The site on this DUF6998 domain-containing protein posed a mixed chemical problem. Its helices and strands presented greasy side chains alongside charged and polar groups, so a binder had to cover nonpolar surface while compensating any polar atoms it cut off from water. The starting binder was a nanobody. All structures and binding effects described here were computed, and none was measured.

Target sequence: MYELTGRLEKMYPGRHFTPDGHLVGSIGEVFAAERYGISLFRADYETHDGKAPDGRLVQIKATQRRAIAISSEPDYLLVLSIDDRGQLAEVYNGPGRPAWQLVSGRKRPKTGQYQVSLARLRRLNEDVLPEERIPPVA

Starting nanobody: QVQLVESGGGLVRPGGSLRLSCAASGSTVSDLTVGWYRQAPGKQRELVARIYPGDLFFYADSVKGRFTISRDNAKNAVYLQMNSLKPEDTAVYYCNAYYLPDYNDHYWGQGTQVTVSS

Here is the predicted structure of the unmutated complex.
Amino acid sequence: MYELTGRLEKMYPGRHFTPDGHLVGSIGEVFAAERYGISLFRADYETHDGKAPDGRLVQIKATQRRAIAISSEPDYLLVLSIDDRGQLAEVYNGPGRPAWQLVSGRKRPKTGQYQVSLARLRRLNEDVLPEERIPPVA
Amino acid sequence: QVQLVESGGGLVRPGGSLRLSCAASGSTVSDLTVGWYRQAPGKQRELVARIYPGDLFFYADSVKGRFTISRDNAKNAVYLQMNSLKPEDTAVYYCNAYYLPDYNDHYWGQGTQVTVSS
Repeated sequence: MYELTGRLEKMYPGRHFTPDGHLVGSIGEVFAAERYGISLFRADYETHDGKAPDGRLVQIKATQRRAIAISSEPDYLLVLSIDDRGQLAEVYNGPGRPAWQLVSGRKRPKTGQYQVSLARLRRLNEDVLPEERIPPVA
Repeated sequence: QVQLVESGGGLVRPGGSLRLSCAASGSTVSDLTVGWYRQAPGKQRELVARIYPGDLFFYADSVKGRFTISRDNAKNAVYLQMNSLKPEDTAVYYCNAYYLPDYNDHYWGQGTQVTVSS
């Protein structure tokens, strides 16, 4: 894992590849761009990772763990999981506000990062209307 | 610079199996995101399966459980194992690759024909 991460960072300057996050995050962003037509911003862009074809600003989270971290309310949130076999799957595809409301009443963590479980996000995703989702492009 | 050569296509009966191979040159296959697309006559090209660096992957719903994508670093190749083939799988299959940060710059093979027919 660490040897692969080091090689990828040399090949892809400006992206960070670690076993616990940066490679998975970069794969998640590219997967989202490919599947949903999201135009990714540069890695130094701050609040959202890209823009959907209809102009919605999207924060993209991908994880092999059971939770994600959010620091602010995104306009739109796309959450992807990777199962123990390596399969990517959609967990949440919807407006950011309902997901943010799960944590915004809590005391602010010292890190500024609120943890949101994938289980809670899957249940929240059941309430997202079809017209509120970003549809796959192919 | 990166070149991809597909092989393994052919004619097979329904329920049969084929293994497609995509041999890469000009890059180490472990550094690439590699995908298989297919295009049937009169239809749009569609993604079938993709393998990312670190061996994370995605399958189209139509092939889940029947197709398996894999990487062989020693042979610098990616394979698509196709089991339980159906007439609907008939298409030209294309190998595709890109470097993850350059995901808009794709390299394509010439394609290999797969025909599933009684």

Each mutant was compared with its parent, the best design up to that point. Mutations always refer to the binder.

## Mutant 1: F58L and L100I

F58 in CDR2 lay against target F31, and L100 in CDR3 against target S26, I27 and V30. With F58L and L100I, the binder was predicted to bind far less avidly. No reliable pose emerged, so neither the lost ring nor the altered branching could be singled out. Both mutations were dropped.

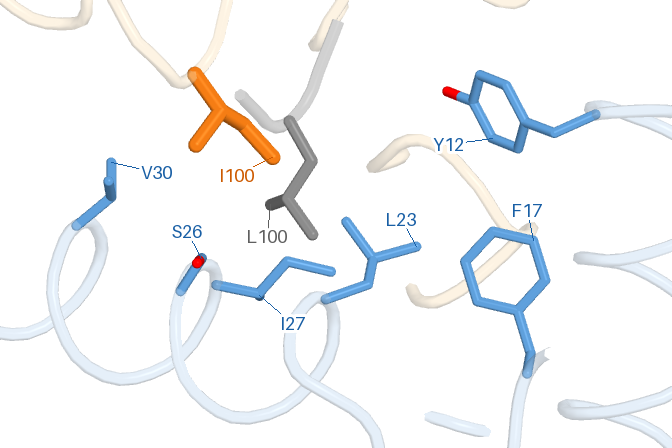
L100I near target S26, I27 and V30, with the old side chain gray, the new one orange and target residues blue. Dashes in these pictures mark polar contacts in a single prediction; a bond that most other predictions lack is treated as absent in the text.

## Mutant 2: F57W and Y103F

Binder F57 rested on target R85, G86 and Q87, and made backbone-to-backbone hydrogen bonds with G86 and L88. Binder Y103 covered target V30, A33 and L40. My guess from the modelling was that F57W with Y103F greatly weakened binding. The binder could not be placed with confidence, leaving added bulk and a missing hydroxyl as unresolved suspects. The parent stayed.

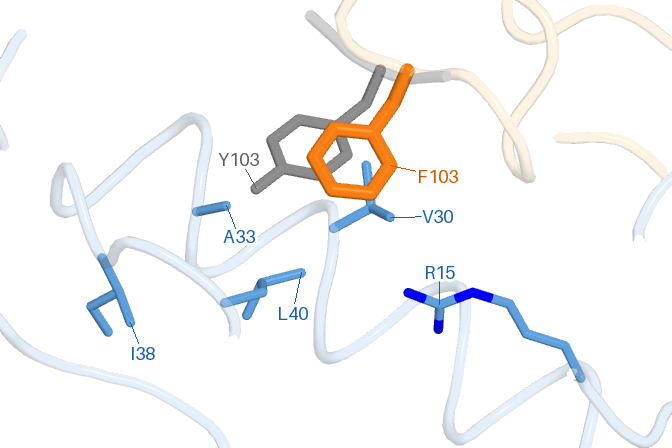
Y103F, overlaid on the parent's pose, beside target V30, A33 and L40.

## Mutant 3: F58W and Y98F

Binder F58 touched target F31, while binder Y98 met target V30 and E34, hydrogen-bonding to the latter. F58W with Y98F on the target: a large predicted impairment, and neither was kept.

W58 reached target L88 as well as F31, but F98 retained only V30. Binder Y52 also lost its hydrogen bond to target E34. Stripping partners from that carboxylate without replacement may have been costly, although the paired mutations prevented a firm assignment.

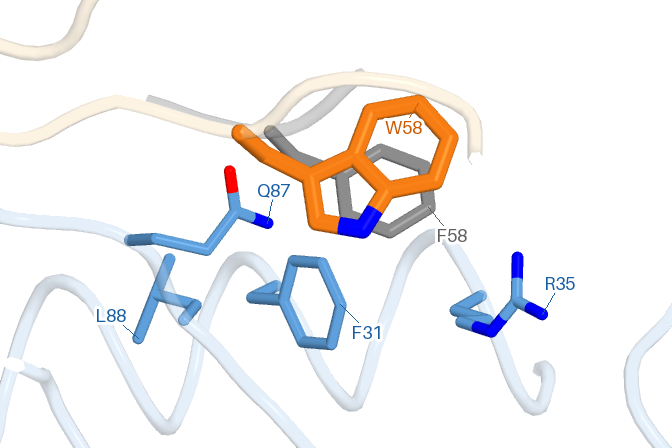
F58W among target F31, R35, Q87 and L88.

## Mutant 4: L100I and Y103T

Together, binder L100 and Y103 spanned target S26, I27, V30, A33 and L40. The computed call for L100I with Y103T was that binding went sharply down. There was no dependable structure to inspect. Threonine plausibly could not cover what the ring had, but L100I might also have contributed. The parent was retained.

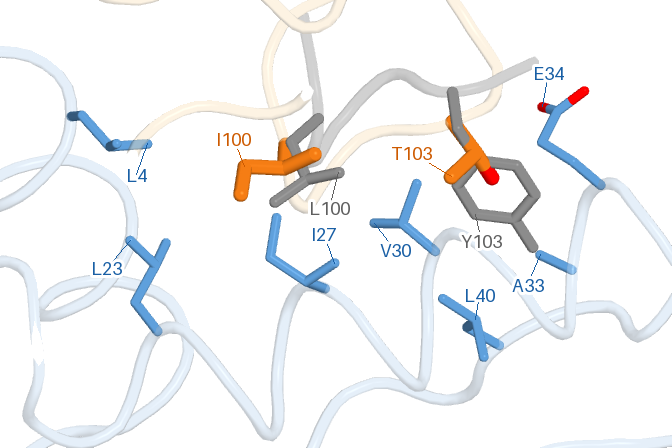
L100I and Y103T near target I27, V30, A33 and L40.

## Mutant 5: Y99W and L100W

Binder Y99 leaned on target M11, and its neighbor L100 on target S26, I27 and V30. With Y99W and L100W, the binder was expected to hold the target much more weakly. Adjacent indoles may have crowded the loop, though the pose was too uncertain to show it. Neither was carried forward.

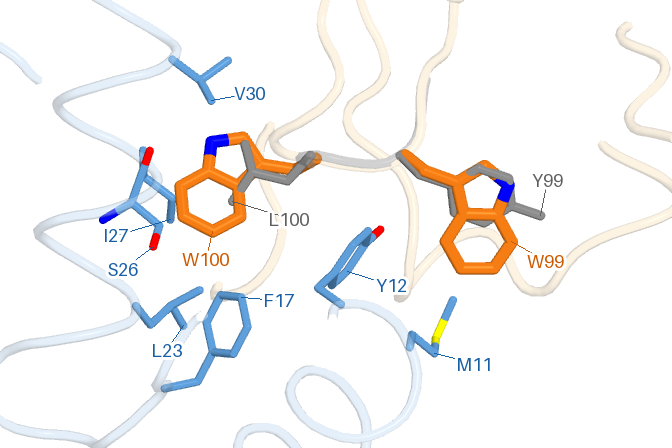
Y99W and L100W, overlaid on the parent's pose, near target M11, I27 and V30.

## Mutant 6: P53M and Y98L

Binder P53 only grazed target L23 and I27, whereas binder Y98 contacted target V30 and hydrogen-bonded to E34. My reading of the prediction was that P53M with Y98L weakened binding severely. No trustworthy contacts were available to explain this. Removing proline might have loosened CDR2, but that change was not isolated. The parent stood.

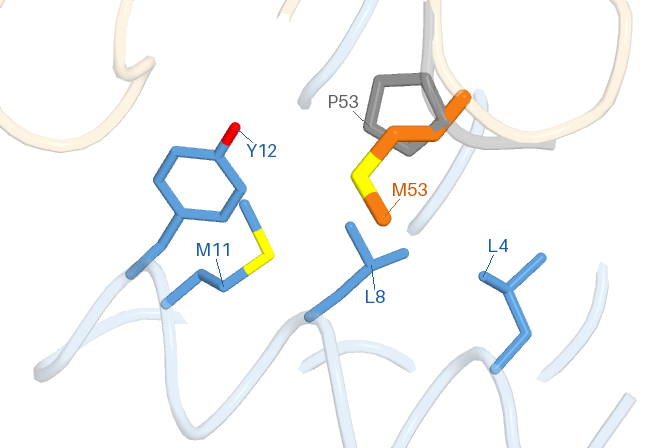
P53M near target L4, L8, M11 and Y12.

## Mutant 7: F57I

The ring of binder F57 lay across target R85, G86 and Q87, while its backbone paired with G86 and L88. F57I on the target: a predicted improvement, making this the new parent.

I57 gave up the ring's packing but kept the backbone hydrogen bonds, and binder Y59 gained contact with target Q87. Beta-branched residues, which fork close to the main chain, favor extended conformations, so isoleucine may have steadied the strand pairing.

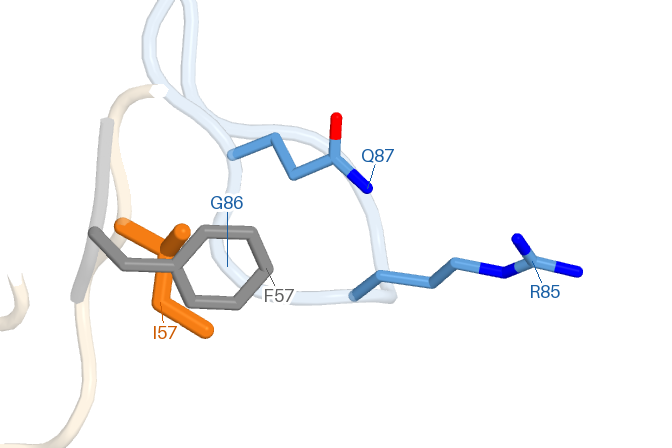
F57I beside target R85, G86 and Q87.

## Mutant 8: H106R

H106 in CDR3 had no persistent contact with the target. For H106R, the modelled call was a steep fall in binding. No convincing pose was found, and the parent's contacts did not explain the loss. Histidine stayed.

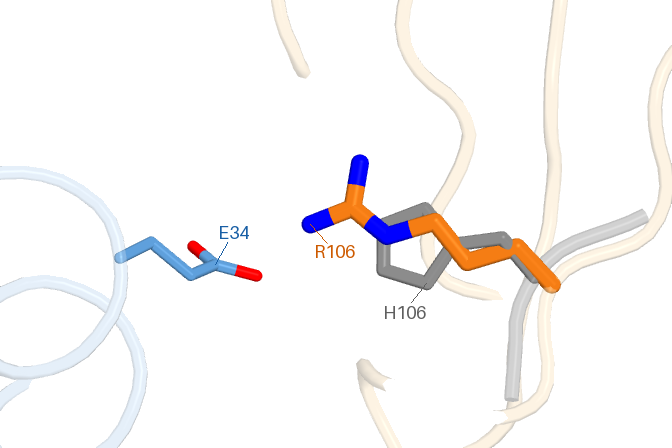
H106R, overlaid on the parent's pose, near target E34.

## Mutant 9: I57A

Binder I57 engaged target G86 and L88 through its backbone. With I57A, the binder was predicted to bind less avidly. The same hydrogen bonds remained, so contacts alone gave no reason. Alanine's weaker preference for strands offered one that also fitted isoleucine's advantage over phenylalanine. I57 was kept.

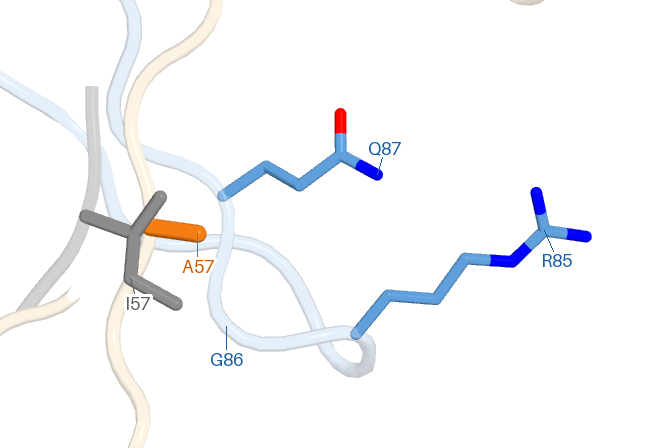
I57A beside target R85, G86 and Q87.

## Mutant 10: L56I

L56 in CDR2 nestled against target I27 and I82. My guess from the computation was that L56I strengthened binding. I56 preserved those contacts and added target L88, suggesting that a branch nearer the backbone fitted this hydrophobic patch better. The mutant, carrying L56I and F57I, became the parent.

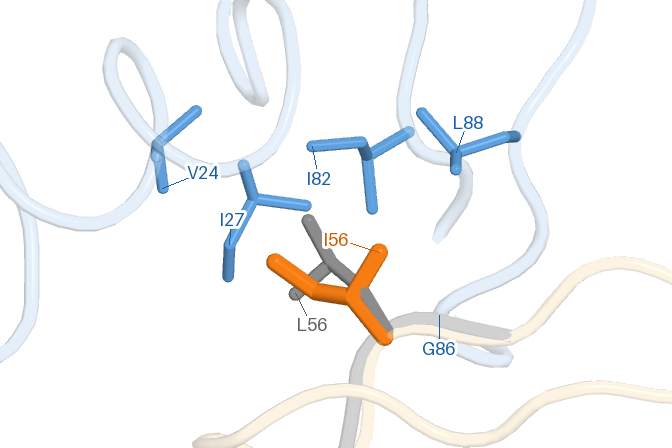
L56I near target I27, I82 and L88, with the old binder overlaid on the new pose.

## Mutant 11: F58W

In this parent, binder F58 sat against target F31 and R35. F58W on the target: probably a wash, by prediction. The pose shifted, and W58 kept target F31 while exchanging R35 for L88, perhaps an even trade. F58 stayed. This hinted that Y98F had been the liability in mutant 3, though the parents differed.

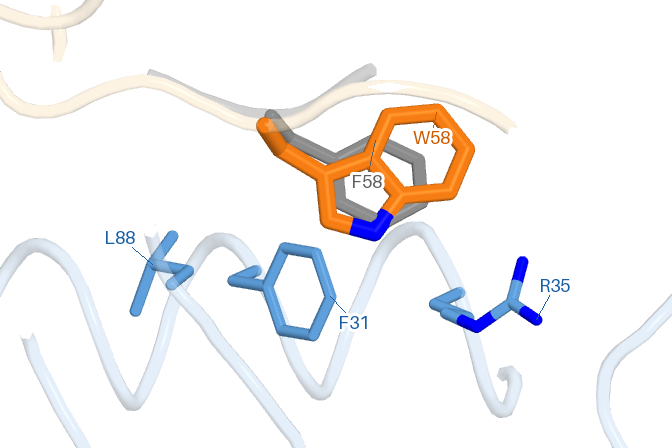
F58W among target F31, R35 and L88.

## Mutant 12: T33A and D55N

T33 in CDR1 made no lasting target contact, and D55 in CDR2 merely brushed target G86. The computed call for T33A with D55N was that binding went up, and both joined the parent.

Binder A33 still lacked steady contact, and N55 only skimmed target R85 and G86. Elsewhere, framework Y37 gained a hydrogen bond to target E34, and framework L47 met target E34 and A138. Binder Y52 lost its hydrogen bond to target E34 and its contact with L88, while binder L100 left target S26. Recruiting the framework may have outweighed those losses, but neither mutation could be credited alone.

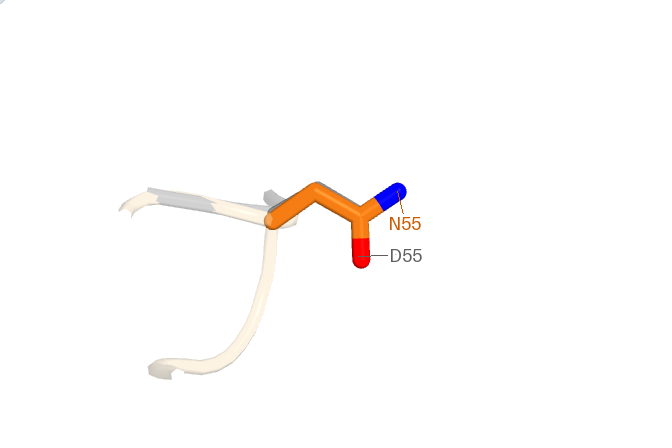
D55N, with no target residue close enough to be drawn.

## Mutant 13: I56V

Binder I56 touched target I27, I82 and L88. With I56V, the binder was expected to bind much as before. Valine reached the same residues, suggesting that beta-branching mattered more here than length. Some packing lapsed elsewhere, including binder F58 against target L88 and binder L100 against target V30, without evident cost. I56 remained.

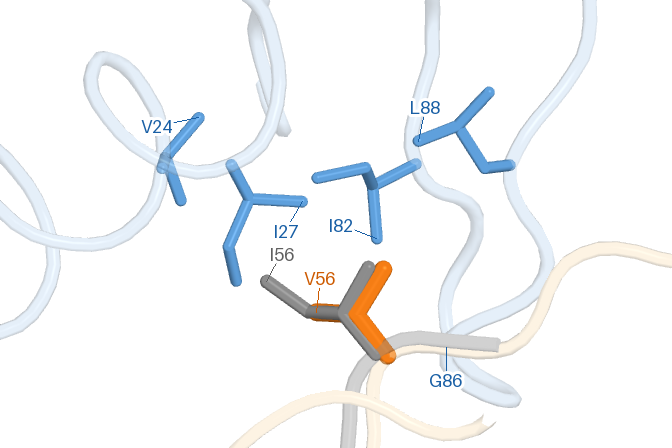
I56V near target I27, I82 and L88.

## Mutant 14: Y98R

Binder Y98 lay over target V30 and E34, hydrogen-bonding to the glutamate. My reading of the model was that Y98R weakened binding greatly, and it was dropped.

Despite its complementary charge, R98 formed no salt bridge with target E34 and touched only V30. The pose moved, with binder Y103 losing target A33 and binder Y52 regaining target L88. A charged side chain probably suited this partly nonpolar spot poorly, especially as binder R50 already paired with the glutamate.

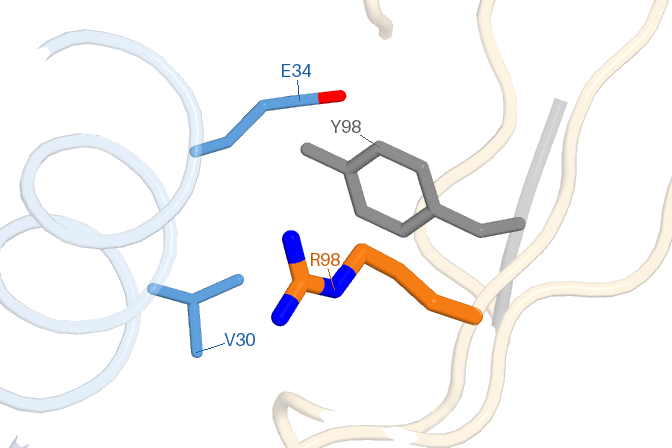
Y98R beside target V30 and E34.

## Mutant 15: Y98L

The parent's Y98 still contacted target V30 and hydrogen-bonded to E34. Y98L on the target: a predicted wash, so tyrosine stayed.

L98 made only glancing contact with target V30, while binder H106 settled against target E34. The tyrosine's hydrogen bond thus appeared dispensable here, possibly because binder Y37 now supplied one, as it had not in mutant 3.

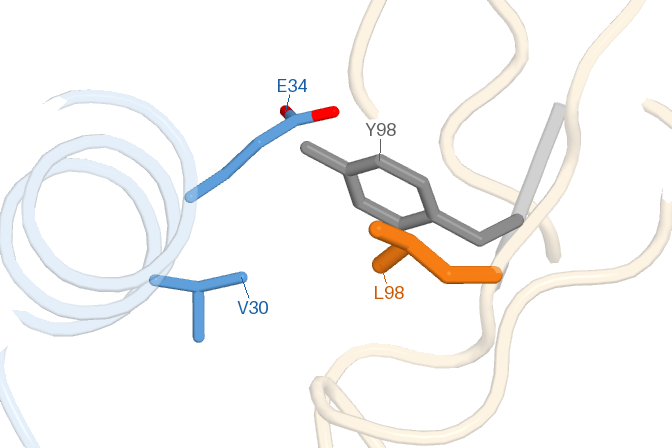
Y98L beside target V30 and E34.

## The resulting design

The best design was mutant 12, carrying T33A, D55N, L56I and F57I. Its interface was modelled with confidence, and its predicted binding was far better than that of the starting nanobody.

Final sequence: QVQLVESGGGLVRPGGSLRLSCAASGSTVSDLAVGWYRQAPGKQRELVARIYPGNIIFYADSVKGRFTISRDNAKNAVYLQMNSLKPEDTAVYYCNAYYLPDYNDHYWGQGTQVTVSS

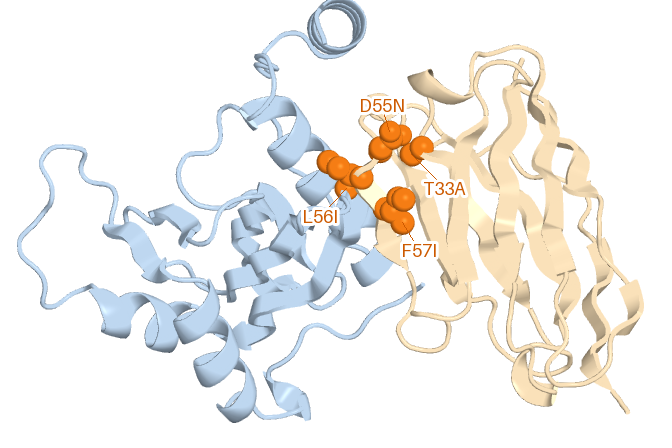
The final complex, with the target pale blue, the binder pale orange and the side chains of T33A, D55N, L56I and F57I as orange spheres.

## What this target wanted

In CDR2, the predictions favored beta-branched hydrophobic residues: isoleucine or valine at 56 against target I27, I82 and L88, and isoleucine at 57, whose backbone paired with target G86 and L88. Aromatic rings at binder 52 and 58 covered target F31, with phenylalanine and tryptophan comparable at 58.

The favored design met target E34 with a salt bridge from binder R50 and hydrogen bonds from binder Y37 and Y98, although leucine also served at 98 in that setting. T33A and D55N were supported only as a pair. In CDR3, L100, P101 and Y103 covered nonpolar surface including target M11, I27, V30 and L40.

The predictions argued against arginine at binder 98 or 106 and alanine at 57. Every mutant that altered binder L100 or Y103 also fared far worse, so keeping both looked prudent, although neither was changed alone.